Biochemist: The target is an SH2 domain-containing protein from Brugia timori, and the site mixes charged side chains, aromatic rings and polar loops. How does an antibody Fv cover the rings while giving the polar groups partners?

The target sequence is: MSRDETDALLNARGVNGDYLVRDSESNPGDYSISLKAAGRNKHFWVQVDTTNKSFKIGTRTFVTMDDLLKHYMASPIYTNDKTNERLFLIKPLPR

The starting Fv, heavy chain (HC) and light chain (LC), is: VH: DVQLQQSGAELVRPGASVKLSCKASGYTSTRLNIHWVKQTPVHGLEWIGAINVNKGKAAYSQKFKGKATKTADKSSSTAYMELRSLTSEDSAVYYCTIIQFSPPGFQYWGQGTLVTVSS VL: DIVMTQSPKSMSMSVGERVTLSCKASENIQNQLSWYQQKPEQSPKLLIYGASTRYTGVPDRFTGSGSATDFTLTLSSVQAEDLADYYCGQYFDDPFTFGAGTKLELK

Structural biologist: Every structure and binding effect here is computed, not measured. Numbering is sequential along each chain, and residues without HC or LC belong to the target.

Biochemist: Would LC D93Y be a step backward?

Structural biologist: No, a large predicted step forward. In CDR-L3, the aspartate's hydrogen bond to the H43 backbone gives way to tyrosine lying against F44, probably a better match for that aromatic surface. This becomes the parent sequence.

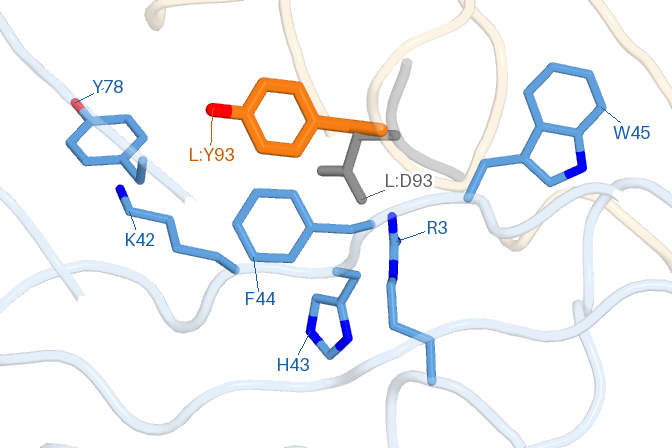
LC D93Y near target H43, F44 and W45, with the old side chain gray, the new orange and target residues blue. These views use one predicted model apiece and draw its polar contacts as dashes; a bond that most other predictions lack is treated as absent in the text.

Biochemist: Tell me whether LC D94Y leaves binding better or worse.

Structural biologist: Much worse, by prediction. Tyrosine reaches F44 and W45 and makes new hydrogen bonds, but gives up the salt bridge to R22, while HC N33 loses N27 and P28. This spot seems to need a small acid.

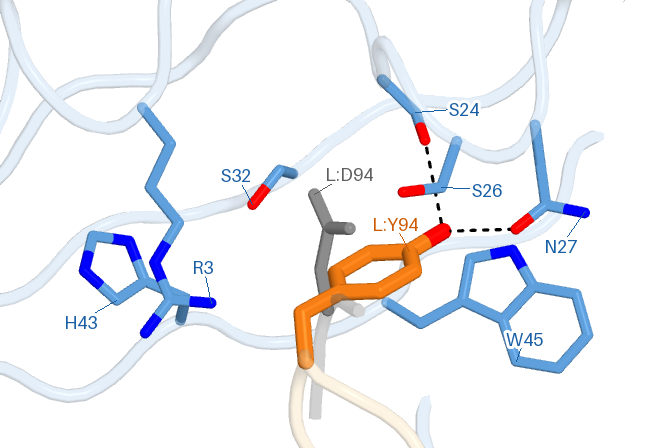
LC D94Y near target S24, S26, S32 and W45.

Biochemist: Assume HC F101L, LC F92L and LC Y93H are introduced. Is binding predicted to drop?

Structural biologist: Yes, sharply. HC L101 keeps Q47 and K56 and adds D49, LC L92 loses G58, and LC H93 still meets F44. Shrinking the aromatic side chains may weaken the fit, but blame cannot be apportioned.

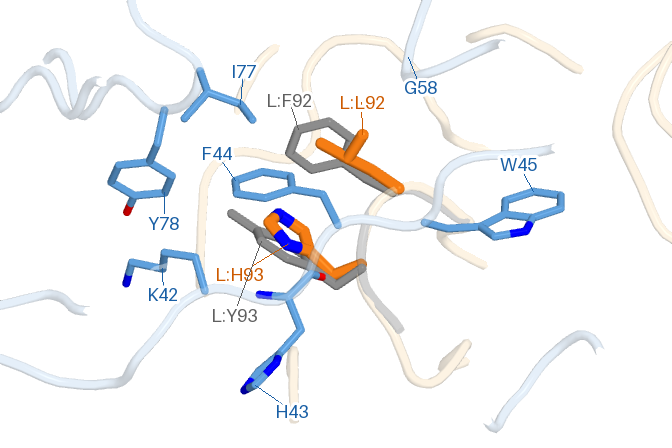
LC F92L and Y93H near target F44, W45 and G58.

Biochemist: Would HC N33I with LC Y93S set the binder back?

Structural biologist: Yes, predicted binding worsens greatly, and the variant has no reliable placement. Isoleucine cannot make the asparagine's hydrogen bonds from CDR-H1 to N27 and P28, and serine lacks a ring for F44. Either could matter.

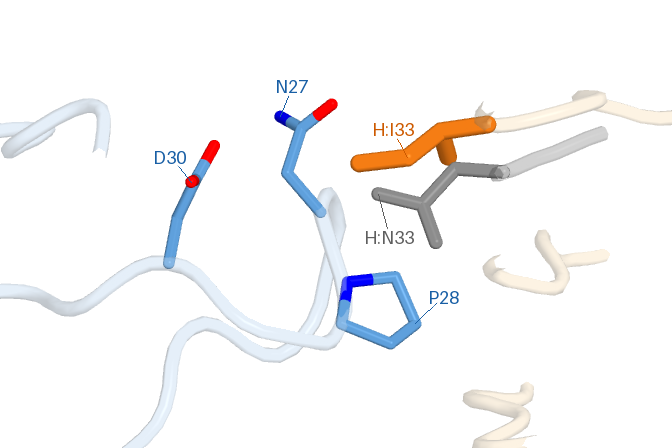
HC N33I near target N27, P28 and D30.

Biochemist: Is LC E27Q better or worse than the parent sequence?

Structural biologist: Far worse, as modelled. This CDR-L1 glutamate forms salt bridges with R40 and K42, whereas glutamine only touches and hydrogen-bonds to K42. Their shapes are similar, which points to the lost charge.

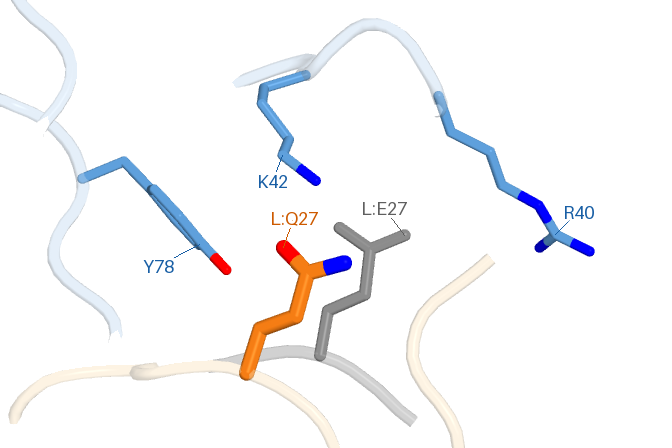
LC E27Q near target R40, K42 and Y78.

Biochemist: Suppose LC F92Y and LC Y93S go in. Does predicted binding fall?

Structural biologist: Yes, steeply. LC Y92 keeps its contacts and adds a hydrogen bond to the I77 backbone, while LC S93 trades F44 for the H43 backbone. I suspect the missing ring, though neither edit is isolated.

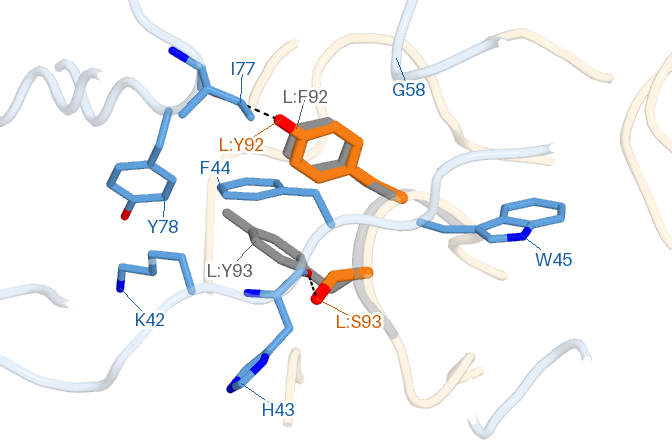
LC F92Y and Y93S near target H43, F44 and I77.

Biochemist: Would HC K57R with HC F101P be a step backward?

Structural biologist: Yes, predicted binding worsens. In CDR-H2, arginine loses the lysine's salt bridge to D23 despite keeping its charge. In CDR-H3, proline only grazes Q47 and K56, where phenylalanine rests. Both losses may contribute.

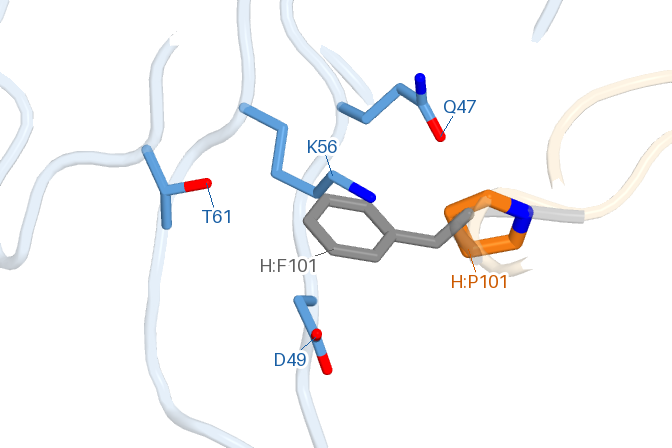
HC F101P near target Q47 and K56.

Biochemist: Tell me how LC F92Y, Y93D and F96Y together compare with the parent sequence.

Structural biologist: Much worse in the prediction, with a pose too uncertain to read contacts from. The variant removes the ring beside F44 and adds hydroxyls to the phenylalanines that meet F44 and W45, so the cause is unresolved.

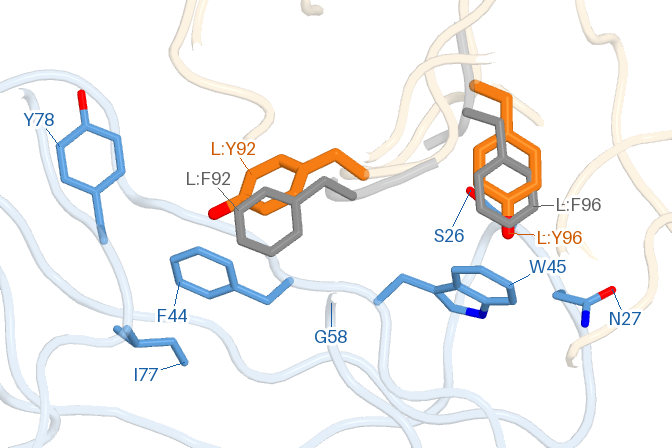
LC F92Y and F96Y near target F44 and W45, with the variant laid onto the parent sequence's pose.

Biochemist: Assume HC A50V and LC E27D are introduced. Is binding predicted to drop?

Structural biologist: No, it's predicted to rise. In CDR-H2, valine adds S26 to alanine's contact with P28. The shorter LC D27 loses R40 but keeps its K42 salt bridge and hydrogen-bonds to Y78. The pair shares the credit and enters the parent sequence.

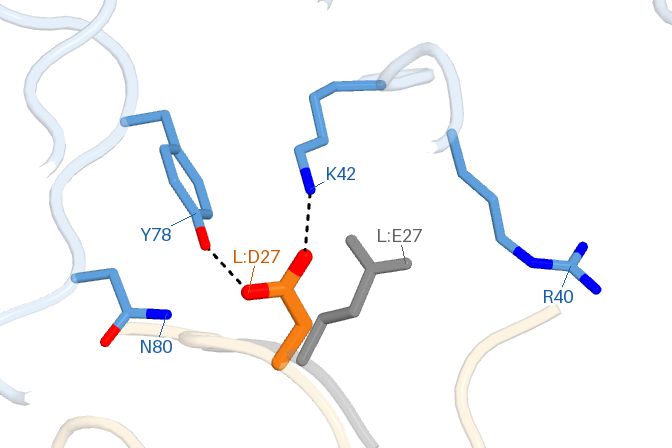
LC E27D near target R40, K42 and Y78.

Biochemist: Would LC Y93H alone be a step backward?

Structural biologist: Yes, a large one in the prediction. Both rings touch F44, so the contacts don't explain it. Perhaps the smaller, more polar histidine covers that surface less well.

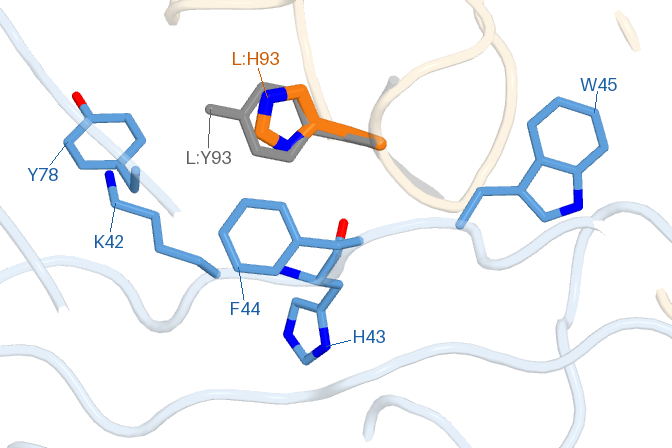
LC Y93H near target F44, W45 and Y78.

Biochemist: Does LC Q30N leave binding better or worse?

Structural biologist: Worse, as computed. In CDR-L1, glutamine skims G58, T59 and I77, and asparagine merely brushes T79. Nearby, LC N28 loses a hydrogen bond to T79, so the cost may be indirect.

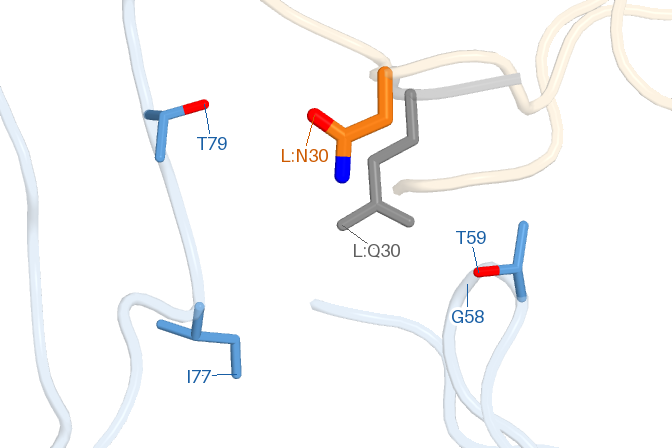
LC Q30N near target G58, T59, I77 and T79.

Biochemist: With LC F96K, is binding predicted to drop?

Structural biologist: No, it's predicted to stay level. Phenylalanine rests against N27 and W45. Lysine keeps W45, presumably through its hydrocarbon stretch, and hydrogen-bonds to N27. The parent sequence retains phenylalanine.

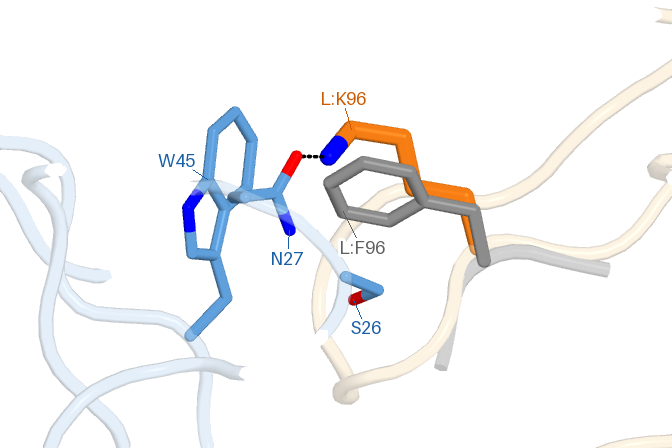
LC F96K near target S26, N27 and W45.

Biochemist: Would LC D27E with LC Q30N set the binder back?

Structural biologist: Yes, predicted binding worsens greatly. Glutamate regains R40 and gives up Y78, while asparagine again hardly reaches T79. LC Q30N is unfavorable alone, but the contacts don't account for a loss this large.

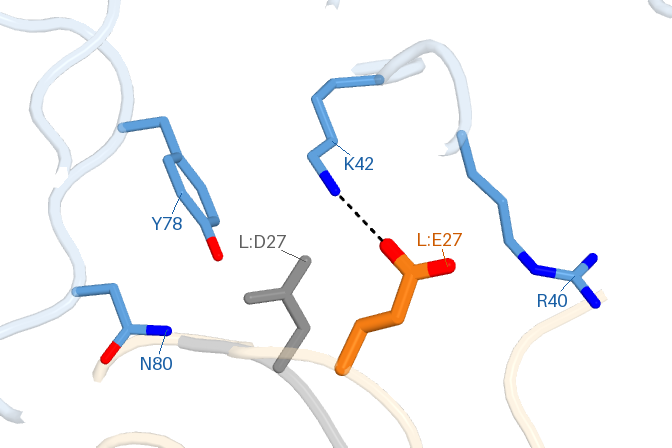
LC D27E near target R40, K42 and Y78.

Biochemist: Tell me whether LC D27S is better or worse.

Structural biologist: Far worse, by prediction. Serine still touches Y78 but loses the hydrogen bond to it and the K42 salt bridge. As with glutamine, the missing charge is the likely reason.

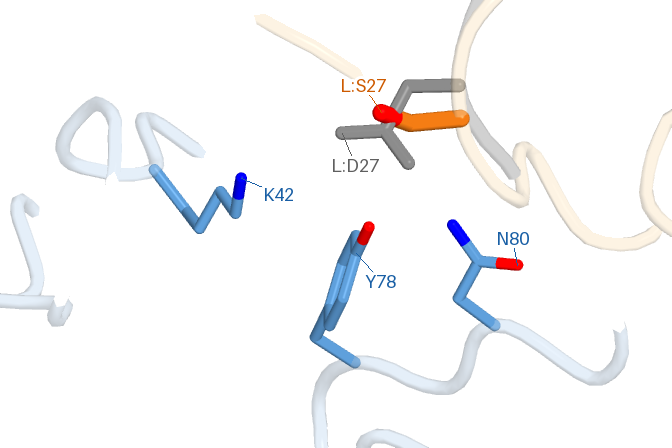
LC D27S near target K42, Y78 and N80.

Biochemist: Assume HC N52D, LC D27E and LC P95N are introduced. Does predicted binding drop?

Structural biologist: No, it rises, and all are carried forward. LC E27 exchanges Y78 for R40 and keeps K42. HC D52 in CDR-H2 meets P28 as before, and LC N95, like proline, only skims R3 and S26. The contacts single out no cause.

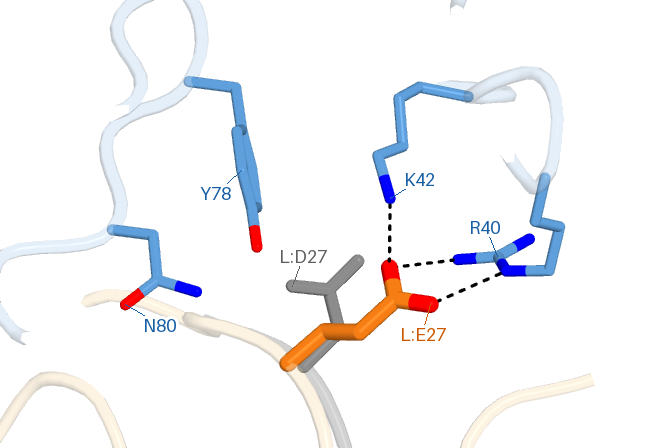
LC D27E near target R40, K42 and Y78.

Biochemist: Which design comes out best overall?

Structural biologist: That variant, with a confidently modelled interface and far better predicted binding than the start. It carries HC A50V, HC N52D, LC D93Y and LC P95N, with LC 27 back at glutamate.

Its sequence is: VH: DVQLQQSGAELVRPGASVKLSCKASGYTSTRLNIHWVKQTPVHGLEWIGVIDVNKGKAAYSQKFKGKATKTADKSSSTAYMELRSLTSEDSAVYYCTIIQFSPPGFQYWGQGTLVTVSS VL: DIVMTQSPKSMSMSVGERVTLSCKASENIQNQLSWYQQKPEQSPKLLIYGASTRYTGVPDRFTGSGSATDFTLTLSSVQAEDLADYYCGQYFYDNFTFGAGTKLELK

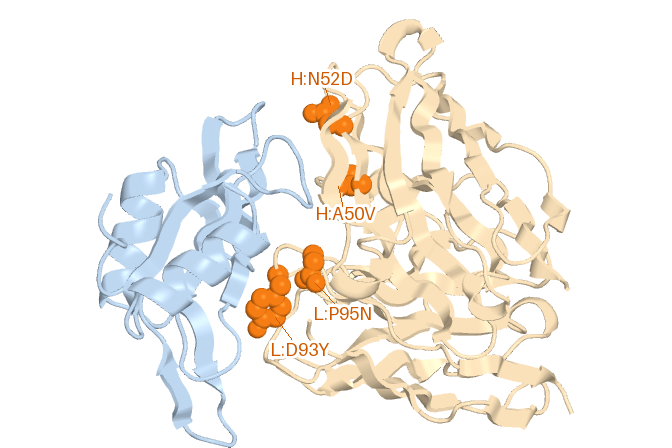
The final complex, target pale blue and binder pale orange, with side chains that differ from the start as orange spheres.

Biochemist: So what does this target want from a binder?

Structural biologist: The predictions favor aromatic cover flanked by acids. Tyrosine at LC 93 against F44 is the clearest gain, and LC Y91, F92 and F96 complete the cover of F44 and W45, with lysine tolerated at LC 96. LC 94 favors aspartate, facing R22, and LC 27 either acid, facing K42.

The best design also holds the loop from S26 to D30 through HC R31, N33, V50 and D52, and rests HC F101 on Q47, though none of these is examined alone. The predictions argue against a neutral residue at LC 27, tyrosine at LC 94, a smaller polar side chain at LC 93 and shortening LC Q30 to asparagine.